# Designing a minibinder against a probable nicotinate-nucleotide adenylyltransferase

The target is a probable nicotinate-nucleotide adenylyltransferase from Campylobacterota.

Target sequence: MVNQSKPEVAIFGGSFDPPHKGHQQIVRKAVQILDIDKLIVLPAYLNPFKNVSLANPEKRLEWCYQLFDGIPKVVVDDYEIRQNKSVRTSQSVKHFNNTYSVKYLIIGSDNLSTLTKWHEFKWLNDHITWVIVTRKGHPVQTEGLKSWRILEIDFPISSTTIREKKDLRYIDNKIKQSVEKTIKDKKE

Starting binder sequence: GKTETELMYEESIELLEDMENAKKGELEALRKRQEELVGRYGGSGDFGEFYKEMERILERKEKELS

Structure prediction before any mutation:
Amino acid sequence: MVNQSKPEVAIFGGSFDPPHKGHQQIVRKAVQILDIDKLIVLPAYLNPFKNVSLANPEKRLEWCYQLFDGIPKVVVDDYEIRQNKSVRTSQSVKHFNNTYSVKYLIIGSDNLSTLTKWHEFKWLNDHITWVIVTRKGHPVQTEGLKSWRILEIDFPISSTTIREKKDLRYIDNKIKQSVEKTIKDKKE
Amino acid sequence: GKTETELMYEESIELLEDMENAKKGELEALRKRQEELVGRYGGSGDFGEFYKEMERILERKEKELS
């Protein structure tokens, strides 16, 4: 009997506001070390009318396509943005499980302090392996996680720092001009 | 009827304002409210951004009011 299996995937969710060279490092390393058929880059909605983001959802999606489209095994997916509202991580996992086998969730180590308190933590913990992005020399707290792996990167700053300091050194040239314009156009 | 998303925005913005206006002795209660919101709304991008801002404000306030 032929056993049909769905393609195995990792999901890399985030704000990507803007996406930066650190995100590119994460994506490249993840496709190298994870035994997956695809890595799904999944930008969050981030409501444009609540001033929670630098760029609107369409701009962030465009930037993600410019950086990640064409990398082998990598796809950018607009599922969360298409919902036009805040989307829980478990909802996205269930959605992609219709087409794929979601094996991995890639998360930043900064999420570890709250992760076990999330509404659907137990369900996620039972169904996926956590891939924890960390910087070398930073401790990682994994208590409560059933299955996890570490993904080390060498990247010094966050999207928040880029936005606050308007520091474009860590922005890929493909989108640097667009990011700079978006920062300048953001008004009080 | 407000939606879950509308409640998340209202509650998060209200807590951010209360954190910004915090006085000495209020920070523990504000962190407990934050933990309740993490339980209800954690795991979405919008709340994740609010949480980052809450942490920034609380860290600053803890230094100022200590």

Every structure and every effect on binding described here is predicted by computation, not measured.

## Trial 1. Positions 49 and 50

The binder's first mutations are E to P at position 49 and F to L at position 50, both in helix 3. E49 hydrogen-bonds to the target's S15, rests against its L46 and forms a salt bridge with its R163. F50 touches target V52.

The pair is predicted to impair binding severely, so the starting sequence remains the working design. The variant cannot be placed reliably on the target. Proline lacks the backbone NH that a helix needs and may distort this one, though the smaller leucine could also contribute.

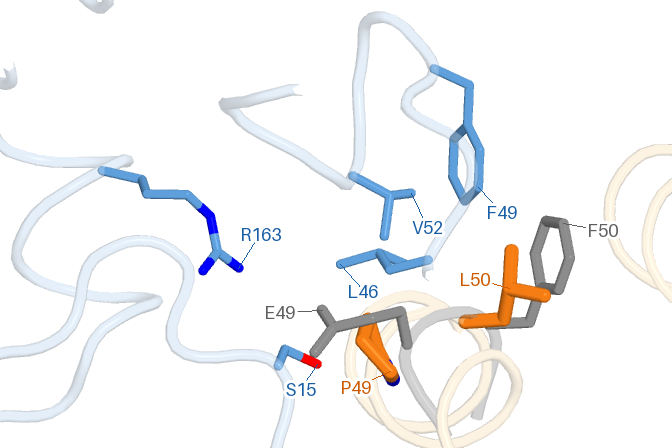
Binder E49 to P and F50 to L, with old side chains in gray, new ones in orange, and target S15, L46, F49, V52 and R163 in blue. These views use one predicted model apiece and draw its polar contacts as dashes; the description keeps to bonds found in a majority of the models.

## Trial 2. Positions 9 and 52

Y to R at position 9, in helix 1, comes with K to R at position 52, in helix 3. Y9 lies against target N47 and K50, while K52 only grazes target D110 and T160.

These mutations are expected to enhance affinity greatly, and both enter the working design. R52 forms a salt bridge with target D110, despite the like charge of target R135 nearby, whereas R9 merely brushes target N47, P48 and F49. Elsewhere, binder T5 and I13 gain contacts with target S86 and F49 respectively, and binder G39 and D46 lose hydrogen bonds. The salt bridge is a plausible source of the gain, but neither mutation is tested alone.

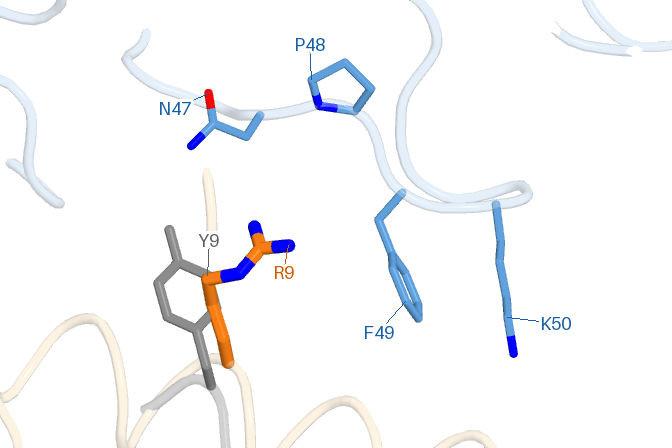
Binder Y9 to R, beside target N47, P48, F49 and K50.

## Trial 3. Positions 49 and 56

Helix 3 receives E to D at position 49 and R to F at position 56. E49 hydrogen-bonds to target S15 and touches target L46. R56 lies against target T160 and pairs with target E164.

By the model, this variant is far less likely to bind, and it is dropped. No dependable complex emerges. Aspartate keeps the charge but may be too short for glutamate's contacts, and phenylalanine cannot form a salt bridge.

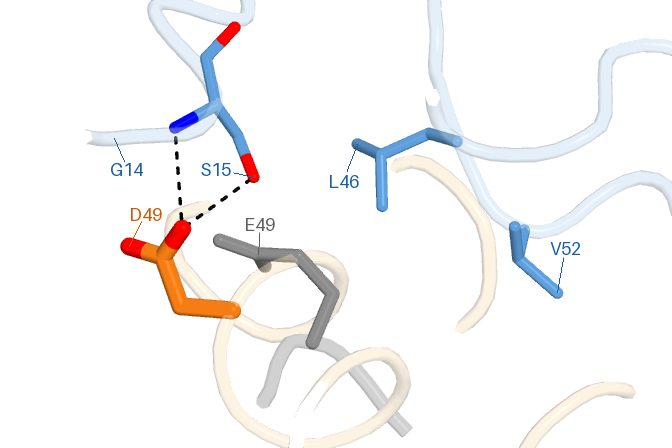
Binder E49 to D, near target G14, S15, L46 and V52.

## Trial 4. Positions 43 and 53

This trial combines G to R at position 43 with E to W at position 53. G43, in the loop before helix 3, hydrogen-bonds through its backbone to target T89. E53, in helix 3, touches target N51 and V52.

The combination is predicted to be very damaging and is not kept. Its position on the target is uncertain. The loop may need glycine's small size or flexibility to meet target T89, and tryptophan may be too bulky for its site.

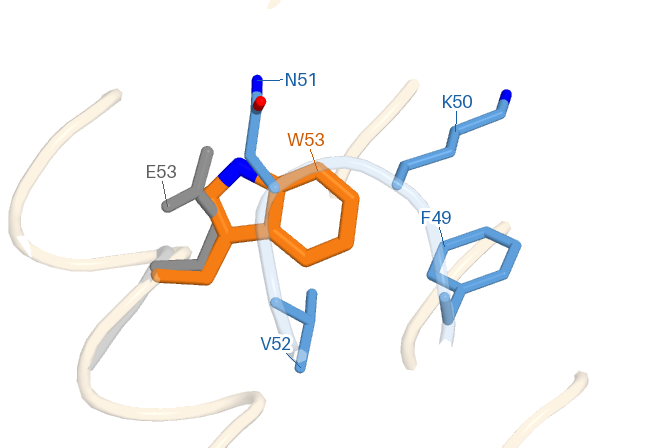
Binder E53 to W, overlaid on the working design's pose, with target F49, K50, N51 and V52.

## Trial 5. Positions 38 and 40

In helix 2, the mutations are V to N at position 38 and R to H at position 40. V38 sits against target T114 and K117, and the backbone of R40 hydrogen-bonds to target R88.

A large reduction in affinity is expected, so the working design stands. The model finds no convincing arrangement for the complex. Asparagine is polar and a poor helix former, so it may replace valine badly, but histidine's share cannot be separated.

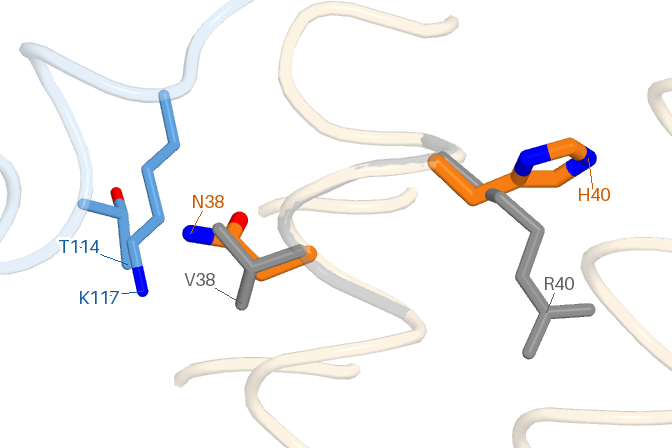
Binder V38 to N and R40 to H, overlaid on the working design's pose, with target T114 and K117.

## Trial 6. Positions 42 and 48

Here the mutations are G to A at position 42, in the loop, and G to E at position 48, in helix 3. The backbone of G42 hydrogen-bonds to target R88 and H119. G48 makes no consistent contact.

Together they are predicted to improve binding, and both join the working design. A42 keeps the backbone bonds and now nestles against target K117 and W118. E48 hydrogen-bonds to target T114 and W118 and lies against that tryptophan. Binder R9 also gains a hydrogen bond to the backbone of target N47. Both new side chains seem to fill space that glycine leaves empty, and either could account for the benefit.

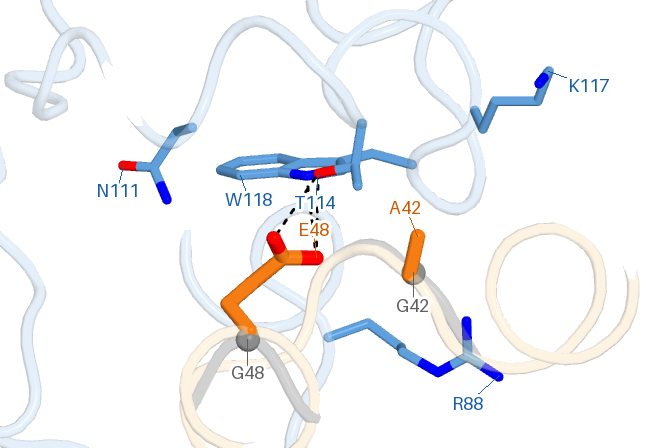
Binder G42 to A and G48 to E, among target R88, N111, T114, K117 and W118.

## Trial 7. Positions 41 and 51

Y to E at position 41, in helix 2, accompanies Y to M at position 51, in helix 3. Y41 has only a glancing contact with target R88. Y51 hydrogen-bonds to target S113 and leans on target T114.

The mutations are predicted to be very harmful and are discarded. No trustworthy binding geometry results. Methionine cannot supply tyrosine's hydroxyl bond, and losing the ring at position 41 might also unsettle the binder's own fold.

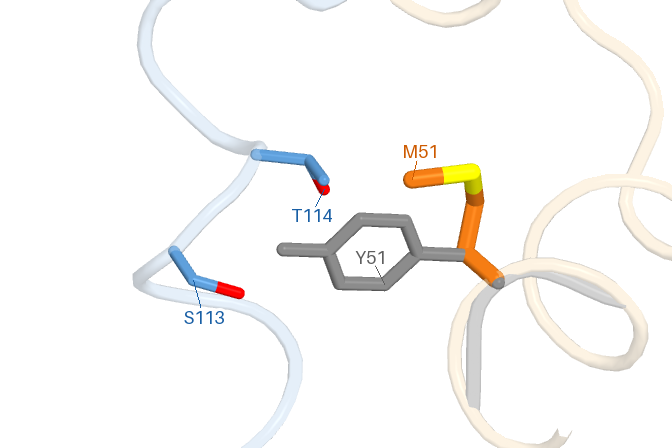
Binder Y51 to M, overlaid on the working design's pose, with target S113 and T114.

## Trial 8. Positions 45 and 49

Helix 3 takes G to T at position 45 and E to F at position 49. G45 scarcely reaches target A44 and V87, while E49 contacts target S15 and L46.

The pair is predicted to be tolerated, with no clear gain, so the working design is unchanged. T45 meets target G14 and A44, and the new phenylalanine spreads across target S15, L46, F49, V52, S53 and R163. Binder E17 gains a salt bridge with target K50, but binder D46 loses its hydrogen bond to target S86 and approaches the like-charged target E80. Gains and losses may roughly cancel: a broader contact need not be a better one.

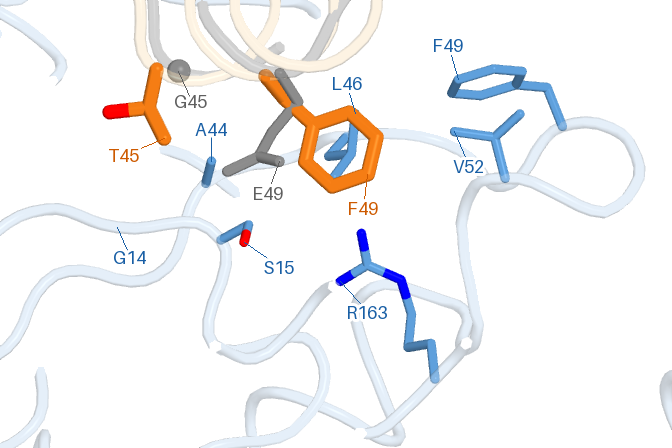
Binder G45 to T and E49 to F, with target G14, S15, A44, L46, F49, V52 and R163.

## Trial 9. Positions 51 and 56

The mutations are Y to L at position 51 and R to K at position 56. In the working design, Y51 engages target S113 and T114, and R56 engages target T160 and E164.

This variant is less likely to bind, by the model, and is set aside. L51 still touches target T114 but has no hydrogen bond to target S113. K56 keeps the salt bridge with target E164 but leaves target T160. Binder E48 also loses its bond to target T114 and its packing against target W118. The thinner polar network probably explains the decline.

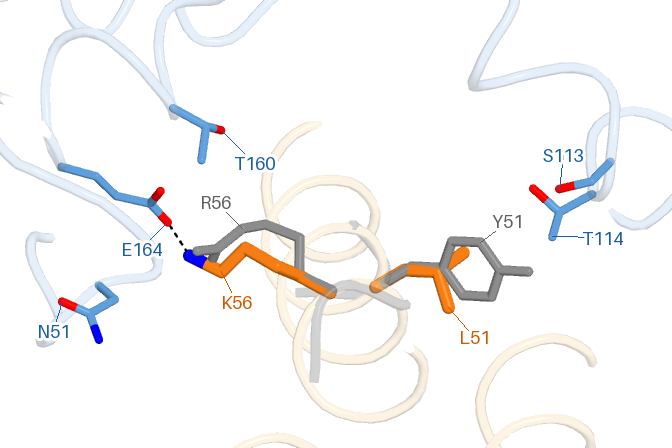
Binder Y51 to L and R56 to K, with target N51, S113, T114, T160 and E164.

## Trial 10. Positions 49 and 53

E to K at position 49 is paired with E to Q at position 53. E49 sits at target S15 and L46, and E53 rests on target V52.

Binding is predicted to be greatly impaired, and neither mutation is retained. K49 still hydrogen-bonds to target S15 and even forms a salt bridge with target D17, but it brings a positive charge close to target R163. Q53 hardly touches target N51. Repulsion may outweigh the new bridge, and hydrogen bonds lost by binder R9 and D46 could add to the cost.

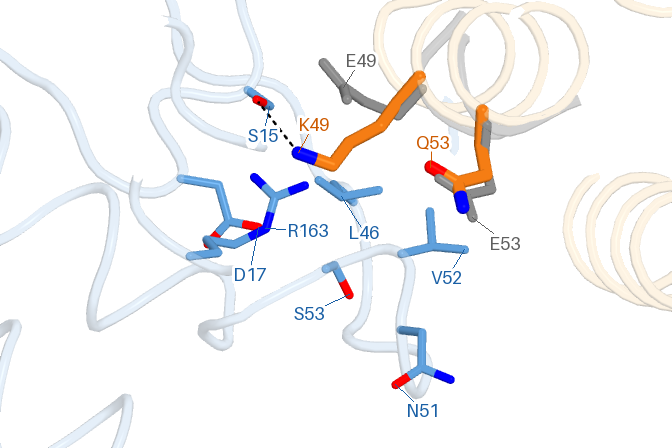
Binder E49 to K and E53 to Q, with target S15, D17, L46, N51, V52 and R163.

## Trial 11. Positions 5 and 9

Helix 1 receives T to S at position 5 and R to Y at position 9, restoring the original tyrosine. T5 touches target K85 and S86 and hydrogen-bonds to the latter's backbone. R9 bonds to the backbone of target N47 and P48.

The mutations are predicted to be harmless but offer no advantage, and they are not carried forward. S5 keeps the backbone bond to target S86. Y9 bonds to the backbone of target N47 and lies against target K50. Either residue seems serviceable at position 9, which suggests, without proving, that R52 matters more in trial 2.

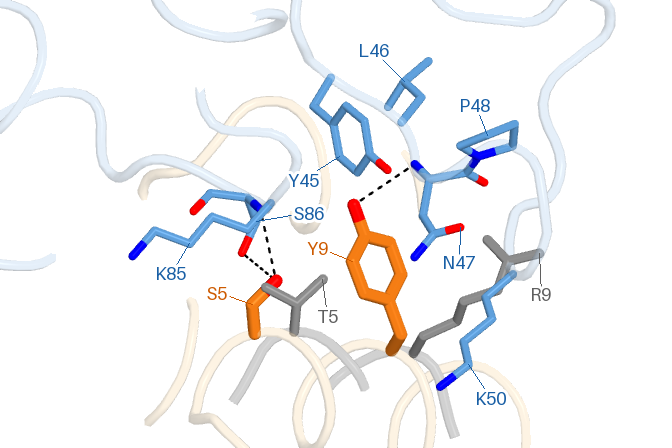
Binder T5 to S and R9 to Y, with target N47, P48, K50, K85 and S86.

## Trial 12. Positions 9 and 48

This trial makes R to L at position 9 and E to M at position 48. R9 hydrogen-bonds to the target backbone at N47 and P48, and E48 to target T114 and W118.

The pair is expected to reduce affinity sharply and is rejected. L9 simply touches target N47, M48 shifts to target N111, and binder A42 loses contact with target K117. Nonpolar contact apparently cannot make up for the hydrogen bonds at one or both sites.

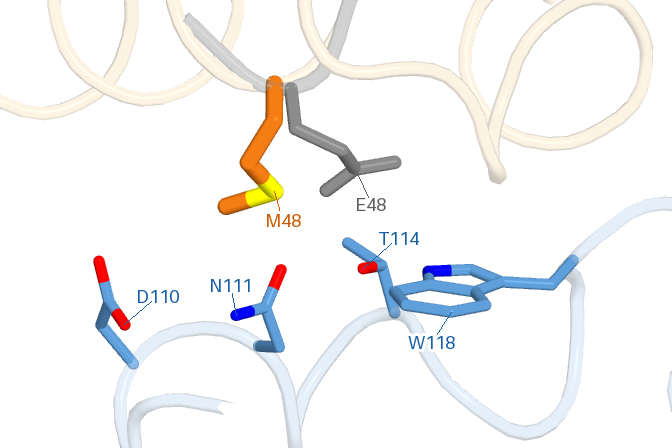
Binder E48 to M, near target D110, N111, T114 and W118.

## Trial 13. Positions 43 and 49

G to I at position 43 comes with E to F at position 49. The backbone of G43 bonds to target T89, while E49 meets target S15 and L46.

The result is predicted to be highly damaging, and the working design stays. The model cannot settle on a bound structure. Since phenylalanine at position 49 is tolerated in trial 8, albeit with a different partner, suspicion falls on the branched isoleucine in the loop.

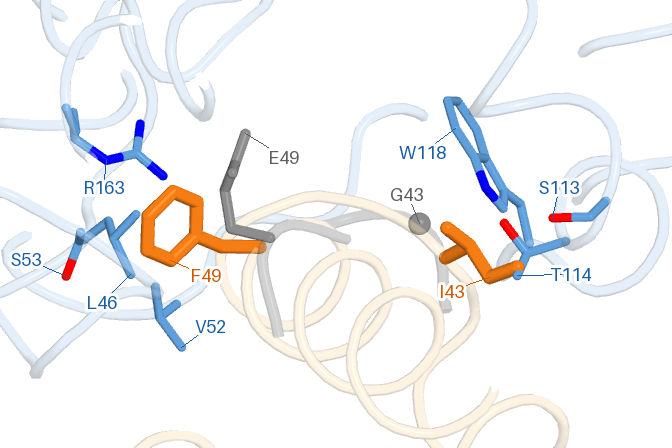
Binder G43 to I and E49 to F, overlaid on the working design's pose, with target L46, V52, T114, W118 and R163.

## Trial 14. Positions 16 and 44

The mutations are L to M at position 16, in helix 1, and S to N at position 44, in the loop. L16 skims target F49 and V52, and S44 rests against target R88.

By the model, the variant is much less likely to bind, so it is not adopted. M16 makes firmer contact with target V52, but N44 only brushes target S86, V87 and R88. Binder A42 loses its backbone bond to target R88, and binder E48 its packing against target W118. The larger asparagine may push the loop out of position.

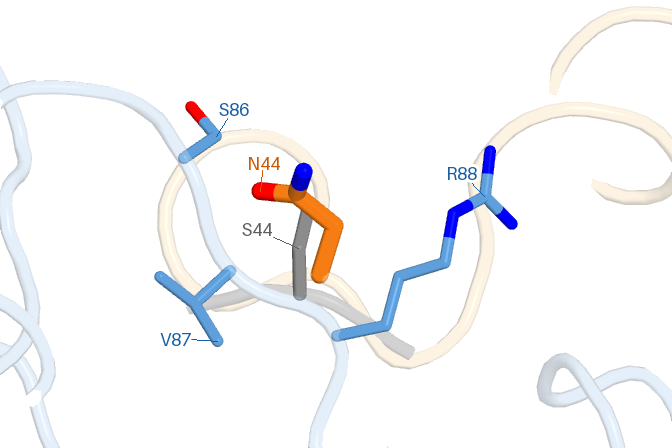
Binder S44 to N, beside target S86, V87 and R88.

## Trial 15. Positions 4 and 48

E to Q at position 4, in helix 1, is combined with E to R at position 48. E4 forms a salt bridge with target R88, and E48 bonds to target T114 and W118.

These mutations are predicted to be strongly harmful and are left behind. Q4 loses the salt bridge, and R48 makes only faint contact with target T89, N111 and W118. Binder A42 and S44 also lose their hold on target R88. One or both acidic side chains probably help seat the binder.

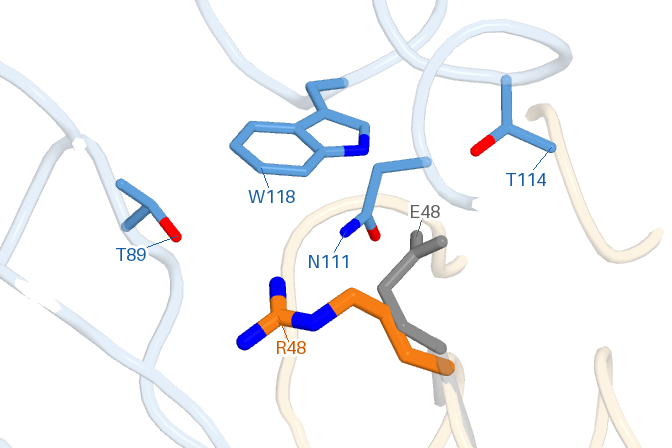
Binder E48 to R, near target T89, N111, T114 and W118.

## Trial 16. Positions 43 and 52

G to F at position 43 accompanies R to K at position 52. G43 supplies backbone bonding to target T89, and R52 the salt bridge with target D110.

A steep reduction in affinity is expected, and the working design is retained. The variant has no well-defined place on the target. Lysine may weaken the bridge, but the starting binder forms a modelled complex with K52, so the bulky ring in the loop is the likelier disruption.

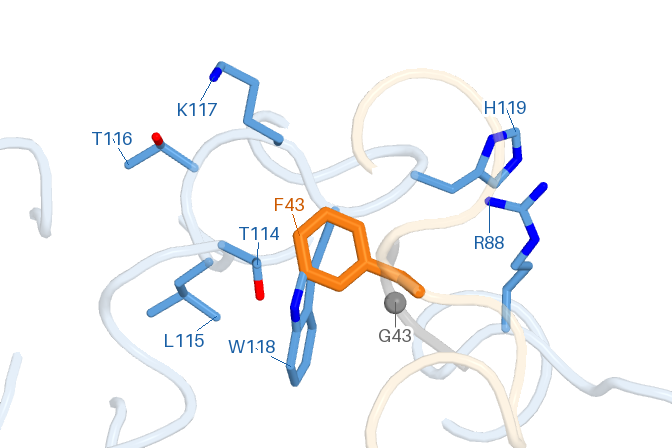
Binder G43 to F, overlaid on the working design's pose, with target R88, T114, K117, W118 and H119.

## The final design and what the target favors

The best design carries Y to R at position 9 and K to R at position 52 from trial 2, plus G to A at position 42 and G to E at position 48 from trial 6. By the model, it is far more likely to bind than the starting design, and its interface is predicted with confidence.

Final binder sequence: GKTETELMREESIELLEDMENAKKGELEALRKRQEELVGRYAGSGDFEEFYREMERILERKEKELS

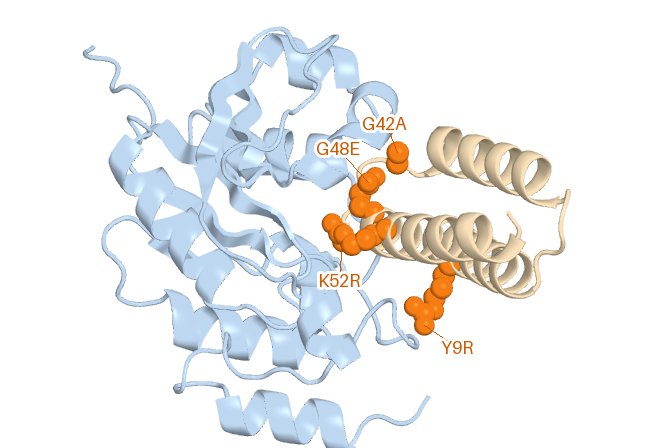
The whole final complex, with the target in pale blue, the binder in pale orange and side chains that differ from the start as orange spheres.

Because the mutations come in pairs, preferences at single positions are inferences. The predictions favor small residues in the binder's loop, with A42, G43 and S44 fitting closely against target R88, T89 and K117 to H119. Nearby, binder V38 offers a nonpolar contact to target T114 and K117.

In helix 3, they favor hydrogen-bonding and complementary charges: binder E48 at target T114 and W118, Y51 at target S113, R52 at target D110 and R56 at target E164. Binder F50 adds aromatic contact with target F49 and V52. Position 49 accepts glutamate or, alongside T45, phenylalanine. In helix 1, they favor E4 opposite target R88, a small hydroxyl side chain at position 5, and arginine or tyrosine at position 9 to bond with the target backbone.

The predictions argue against bulk at position 43, a larger residue at 44, methionine or arginine at 48, proline, aspartate or lysine at 49, and losing the tyrosine at 51.